# Fitting a nanobody to a phage connector protein

The binder covers a mostly helical surface, along with an adjoining loop, on a phage gp6-like head-tail connector protein from Dysosmobacter. This surface mixes nonpolar patches with charged side chains.

Target sequence: MALTDERRESLLAYCNLTELADDPEVKLLIPIFYAGTVGYMEGAGVTRSESDANRAALYDLCVNAMVLDAWDNRDTKEPVSQAAENPAFRRSLNQLKRTEPAVSDSDT

Starting nanobody: EVQLVESGGGLVQAGGSLRLSCAASGFTYGIIAVYWYRQAPGKEREWVAAINLFGITVYADSVKGRFTISRDNSKNTVYLQMNSLKPEDTAVYYCNVFDRYPAFGIRRYWGQGTQVTVSS

Folding the sequences together gives this model.
């Protein structure tokens, strides 16, 4: 569940937080938002491909969008996800759901 | 709703120690991070130390080596041990808590503050 240094760097760049990499809220909250977002993807039945670069990129884009949403709403008493209302995000998530690789043993 | 109670503040001579507590009560979905801030008269609020649910700690440069933040996992309580106190540490200390909220959200709560006064 740990956020790798390389992935963190790309995530911060997406969130426009690169210059704040040492900020205490960035250091402590971003890894938690990342872990929560990965958990959401797992609950939605979506896995990150280790071999399909296009699927991995789409997965990472969805994760990035949700982490940014969590970050932007960290001061809101009643948080509302803006990612859920973004059509590009919805298309990306739906594509991942529709194209999730089968885990059956149909190949043998 | 989470309510926060800071305690442990008071008057102490320079070089002394205090231990602040931040206890969360009420409904919580799971505290994910706790920050200590302080505000001296006439100054802006500044961050002091923080800890998250993974046990990662961070400290402001002005308190490194003197202050230690810790969490009791069996309680919703976080402690700030303040050693080698200086007059410039005089401030109201606030805890700031991030609680889990369904659908990836978080909620941010502030305590009322506890006064720390360090006399020279």
């Amino acid at each position: 569940m740990a956020l790798t240094d390389e992935r963190r760097e790309s995530l911060l760049a997406y969130c426009n937080l690169t210059e704040l990499a040492d900020d205490p809220e960035v250091k402590l909250l971003i890894p938690i938002f990342y872990a929560g977002t990965v958990g959401y993807m797992e609950g939605a039945g979506v896995t990150r491909s280790e071999s399909d670069a296009n699927r991995a990129a789409l997965y990472d884009l969805c994760v990035n969008a949700m982490v940014l949403d969590a970050w932007d709403n960290r001061d809101t008493k009643e948080p509302v996800s803006q990612a859920a209302e973004n059509p590009a995000f919805r298309r990306s998530l739906n594509q991942l759901k529709r194209t999730e690789p089968a885990v059956s043993d149909s190949d043998t | 709703e989470v309510q926060l109670v800071e305690s442990g503040g008071g008057l102490v001579q320079a070089g002394g120690s205090l231990r602040l507590s931040c206890a969360a009560s009420g409904f919580t979905y799971g505290i994910i991070a706790v920050y200590w801030y302080r505000q001296a008269p006439g100054k802006e609020r500044e961050w002091v130390a923080a800890i998250n649910l993974f046990g990662i700690t961070v400290y402001a440069d002005s308190v490194k080596g003197r202050f230690t933040i810790s969490r009791d996992n069996s309680k919703n309580t976080v402690y700030l041990q303040m050693n080698s106190l200086k007059p410039e540490d005089t401030a109201v200390y606030y805890c700031n808590v991030f609680d889990r909220y369904p659908a990836f959200g978080i909620r941010r709560y502030w305590g009322q503050g506890t006064q720390v006064t360090v006399s020279s």

The structures and outcomes are all computational predictions, and no effect on binding has been measured in an experiment. Numbering is sequential along each chain rather than following an antibody scheme. Edits are always in the binder, and each design is compared with the template, the best design so far.

## 1. Y35D and I56Y

Y35 in CDR1 touches target P24, E25 and L28 and hydrogen-bonds to the backbone of P24 and E25. I56 in CDR2 also touches L28. How does Y35D with I56Y fare?

Result: The calculation strongly disfavors it and finds no reliable pose. Aspartate may be repelled by target E25, though either edit could be responsible.

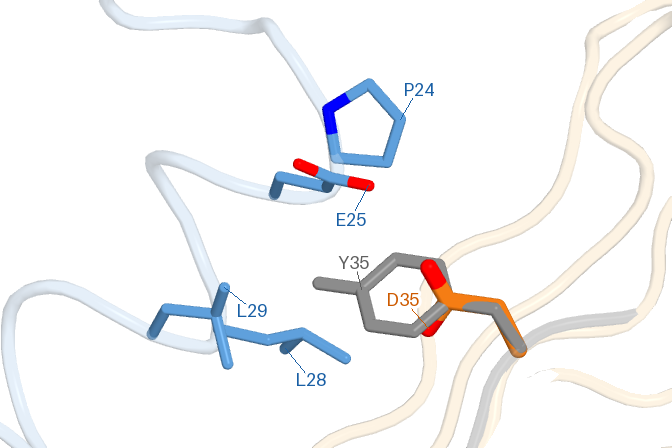
Y35D, overlaid on the template's pose near target P24, E25 and L28, with the old side chain gray, the new one orange and target residues blue. Here and below, any dashes link polar atoms that lie close in one sampled model; the discussion ignores those that don't recur across predictions.

## 2. I32F and L53T

Binder I32 in CDR1 and L53 in CDR2 both rest against the target's own I32. What follows from I32F and L53T?

Result: The design ranks lower, with an uncertain placement. A bulky ring or a small polar group may suit this nonpolar spot poorly.

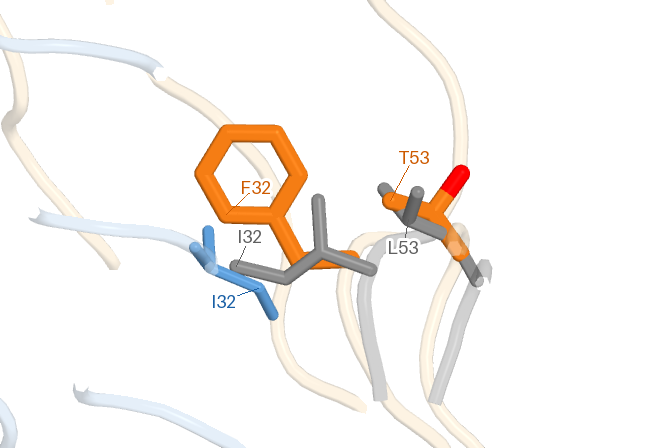
I32F and L53T beside target I32.

## 3. Y35Q and F54P

Y35 lies against target P24, E25 and L28, while F54 in CDR2 covers target P31 and I32. What do Y35Q and F54P do?

Result: Binding is predicted to be far worse, and no dependable pose emerges. Removing both aromatic rings may cost packing surface, and proline may also distort CDR2.

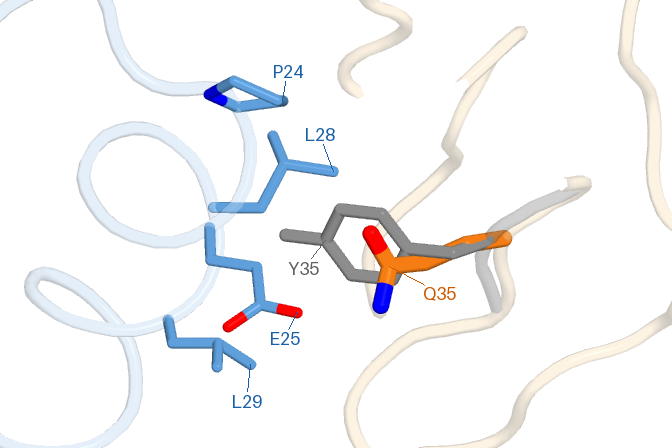
Y35Q, overlaid on the template's pose near target P24, E25 and L28.

## 4. L53I and F104Y

L53 touches target I32, and F104 in CDR3 sits against target G36, T37, Y40 and M66. How do L53I and F104Y compare with the template?

Result: The calculation favors the pair, and this design becomes the template. I53 makes no lasting contact. Y104 keeps target T37, Y40 and M66, adds D69 and S81, and hydrogen-bonds to D69 and the A84 backbone. Binder A103 and I106 gain target Y40 and L29, respectively. The added hydroxyl plausibly helps by reaching polar partners, although the edits are not separated.

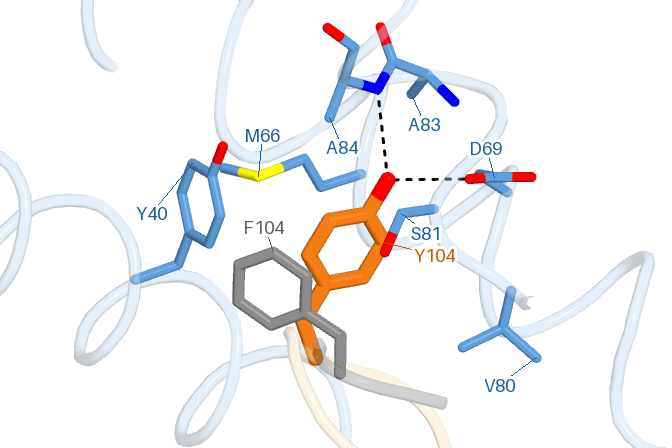
F104Y among target Y40, M66, D69, S81 and A84.

## 5. Y101K and G105V

In CDR3, Y101 leans on target P79, while G105 has no consistent partner. What happens with Y101K and G105V?

Result: The design is much less likely to bind, by the model, which cannot place it confidently. Losing the ring against proline or restricting the loop with a branched residue could be the cause.

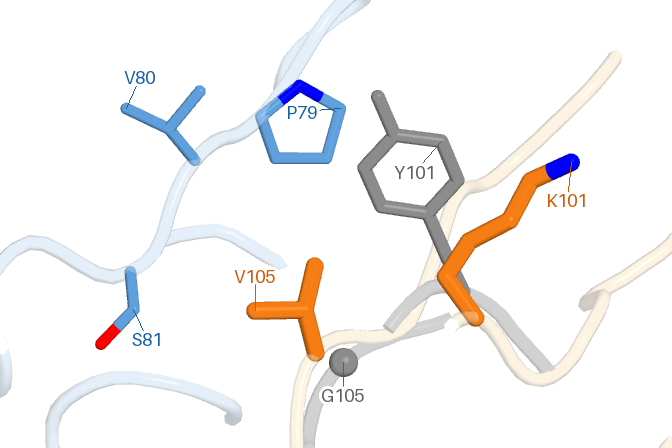
G105V and Y101K near target P79, V80 and S81.

## 6. A50T and G105S

A50 in CDR2 only grazes target L28, and G105 makes no regular contact. What is the effect of A50T with G105S?

Result: The pair is predicted to be very harmful, leaving the pose unresolved. The template's sparse contacts here do not explain why.

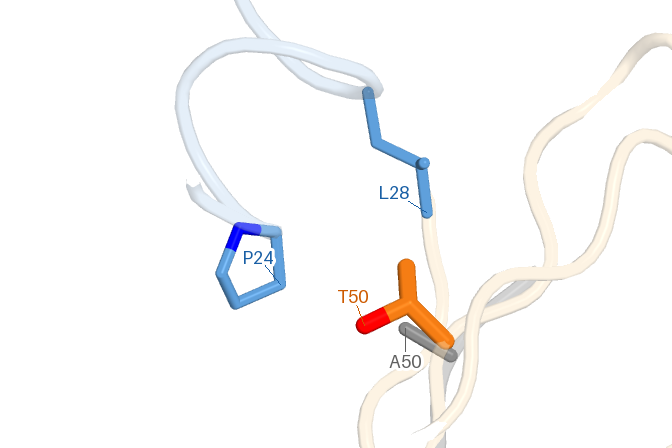
A50T, overlaid on the template's pose near target P24 and L28.

## 7. N52Y and F54H

N52 in CDR2 hydrogen-bonds to the target L28 backbone and touches L28 and I32. F54 covers target P31 and I32. Where do N52Y and F54H rank?

Result: They rank far lower, without a trustworthy pose. Tyrosine may be too large to preserve the backbone bond, and histidine is more polar than the ring it replaces.

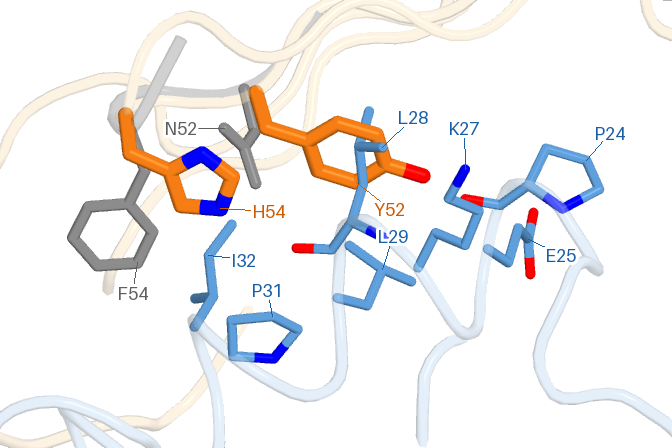
N52Y and F54H, overlaid on the template's pose near target L28, P31 and I32.

## 8. Y35H and F54M

Y35 bonds to the target P24 backbone and contacts P24, E25 and L28, while F54 meets target P31 and I32. How does the model judge Y35H with F54M?

Result: It predicts much worse binding and settles on no clear pose. A polar ring may fit poorly beside target L28, or flexible methionine may be a weak substitute for phenylalanine.

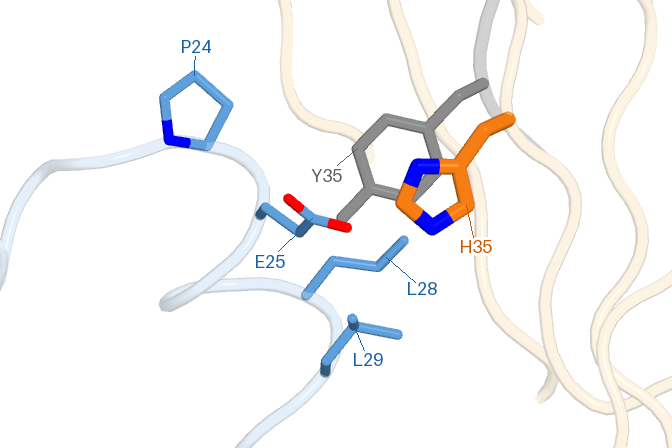
Y35H near target P24, E25 and L28.

## 9. V58A and Y104T

V58 in CDR2 contacts target P24, K27 and L28. Y104 lies against target T37, Y40 and M66, with a hydrogen bond to D69. What comes of V58A and Y104T?

Result: The design is disfavored by the calculation. A58 only brushes target K27 and L28, T104 has no stable contact, and binder A103 loses target Y40. Binder R107 gains target K77, but both shortened side chains probably leave gaps.

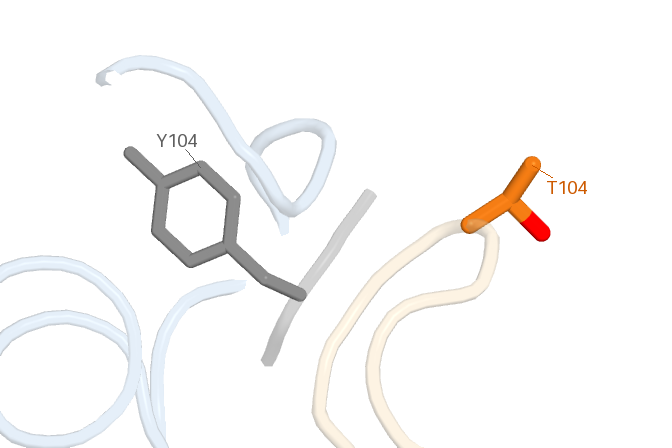
Y104T, with the template overlaid on the new pose and no target residue near enough to draw.

## 10. Y29L

Y29 in CDR1 has no persistent contact with the target. How does Y29L alone perform?

Result: It ranks far lower, and its placement is unreliable. Contacts offer no explanation, though the tyrosine may support the shape of CDR1.

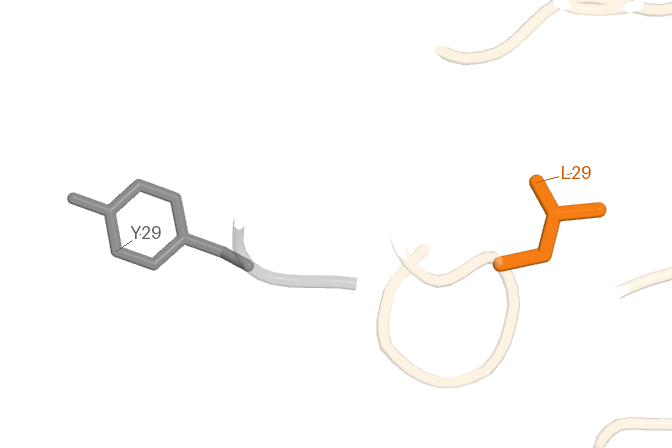
Y29L, overlaid on the template's pose, with no target residue near enough to draw.

## 11. Y35I

Y35 touches target P24, E25 and L28 and bonds to the P24 backbone. What does Y35I alone do?

Result: The edit is predicted to be helpful and joins the template. I35 contacts only target E25. Binder A50 now packs against target L28, while I56 loses L28 and V58 loses P24 and L28. Contact loss hardly explains a gain, but a compact nonpolar residue may let the surfaces settle better. The earlier replacements here were all polar and came with other edits.

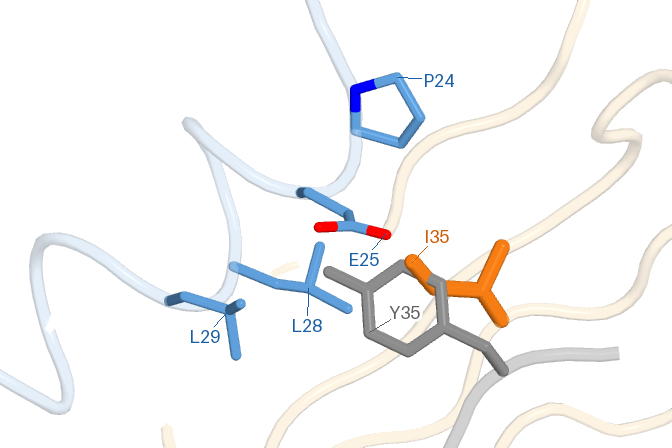
Y35I near target P24, E25 and L28.

## 12. V34L and F54Y

V34 in CDR1 skims target L28, and F54 now covers target P31, I32 and A35. How do V34L and F54Y fare?

Result: The pair is predicted to be harmless but no better, so the template stays. L34 still skims L28, and Y54 keeps P31 and I32 without A35. Retaining a six-membered ring probably preserves the main packing.

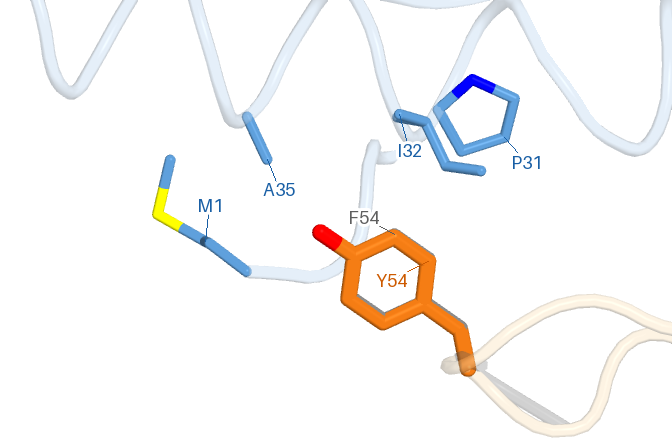
F54Y near target P31, I32 and A35.

## 13. I32V and V58Y

Binder I32 touches target I32, and V58 touches target K27. What follows from I32V with V58Y?

Result: The calculation strongly disfavors them. V32 keeps its partner, while Y58 contacts target K27 and L28 and bonds to the K27 backbone. Farther away, binder Y104 loses target G36 and a hydrogen bond to S81. The large ring may shift the binder, but the contacts do not account for so steep a drop.

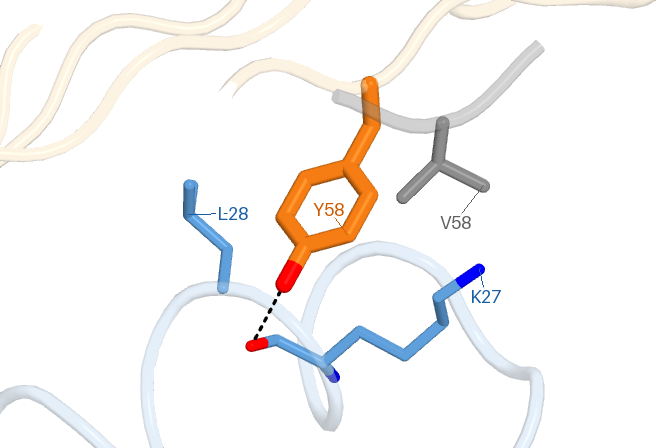
V58Y beside target K27 and L28.

## 14. I106F

I106 in CDR3 nestles among target L29, F33 and R74. What is the effect of I106F?

Result: By the model, binding becomes far less likely. F106 keeps target F33 and reaches A70 but loses L29 and R74. Despite some gains elsewhere, binder Y104 loses target A70, and R107 loses its bond to the target K77 backbone. The ring probably fits this recess poorly and displaces its neighbors.

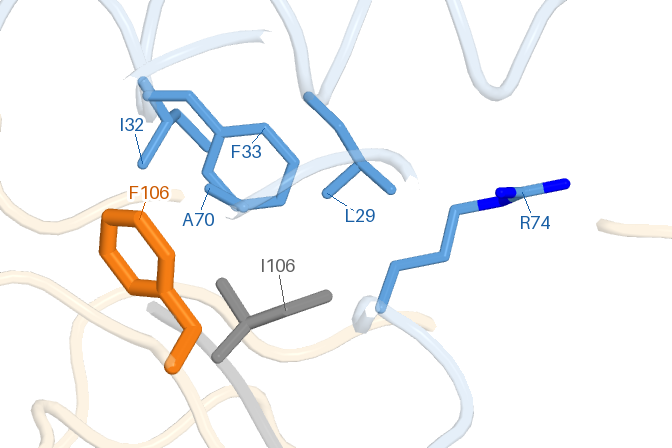
I106F among target L29, F33, A70 and R74.

## 15. V58L and G105Q

V58 contacts target K27, while G105 scarcely reaches target F33. Where do V58L and G105Q rank?

Result: The design ranks higher and becomes the template. L58 touches target P24 and K27, and Q105 meets target A70 and P79. Binder I35 gains target L28, while Y104 gains packing with D69 but loses G36 and the S81 bond. Both longer side chains may fill gaps, with glutamine reaching where valine and serine could not. Neither edit is tested alone.

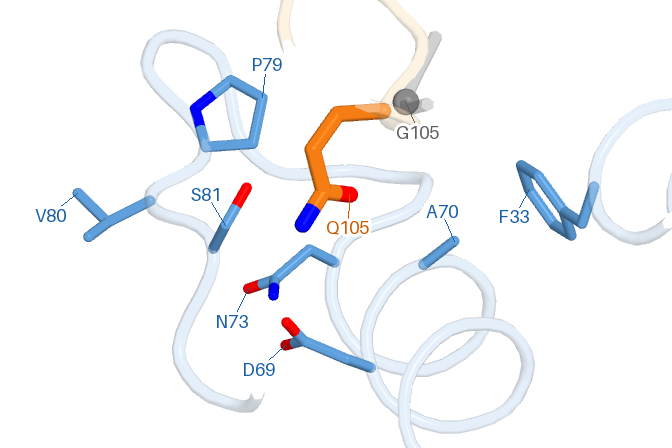
G105Q near target F33, A70 and P79.

## 16. I51Y and Y104K

I51 in CDR2 just grazes target L28. Y104 contacts target T37, Y40, M66, A70 and S81 and bonds to D69. What do I51Y and Y104K do?

Result: The design is predicted to bind far worse. Y51 still only grazes L28, while K104 holds no contact, even with acidic D69. Binder Y101, A103 and Q105 lose target P79, Y40 and A70, respectively. Removing the tyrosine likely loosens CDR3, though I51Y may contribute.

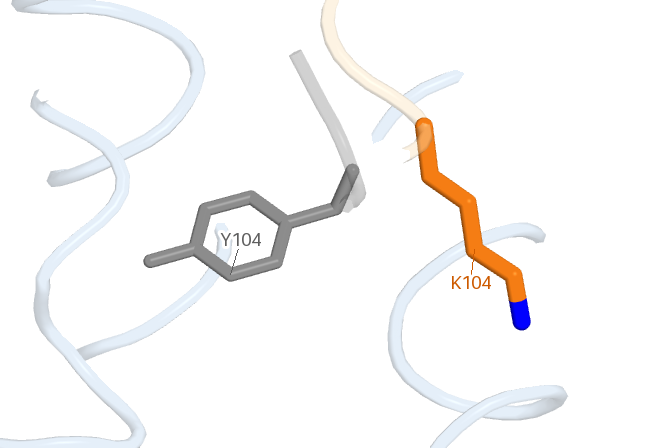
Y104K, with the template overlaid on the new pose and no target residue near enough to draw.

## What this target wants

Design 15 is the best overall. It carries Y35I, L53I, V58L, F104Y and G105Q, ranks far above the start and has a confidently modeled interface.

Final nanobody: EVQLVESGGGLVQAGGSLRLSCAASGFTYGIIAVIWYRQAPGKEREWVAAINIFGITLYADSVKGRFTISRDNSKNTVYLQMNSLKPEDTAVYYCNVFDRYPAYQIRRYWGQGTQVTVSS

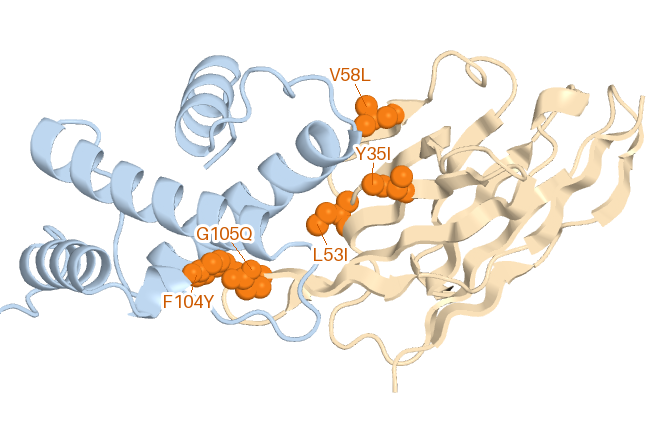
The final complex, with the target pale blue, the binder pale orange and side chains that differ from the start shown as orange spheres.

Along the target helix from P24 to A35, the predictions favor compact nonpolar side chains at binder 35 and 58, a phenylalanine or tyrosine at 54, and retention of N52 with its backbone bond. In CDR3, they favor tyrosine at 104 to pack against target Y40 and M66 and bond to D69, glutamine at 105, and isoleucine at 106. Binder R107 forms a modeled salt bridge with target E78, and R108 does so with E25 and D75, although neither arginine is varied.

The predictions argue against phenylalanine at binder 106 and leucine in place of Y29. More tentatively, because these edits come in pairs, they discourage polar residues at 35, tyrosine at 52 or 58, and removal of the rings at 54, 101 or 104.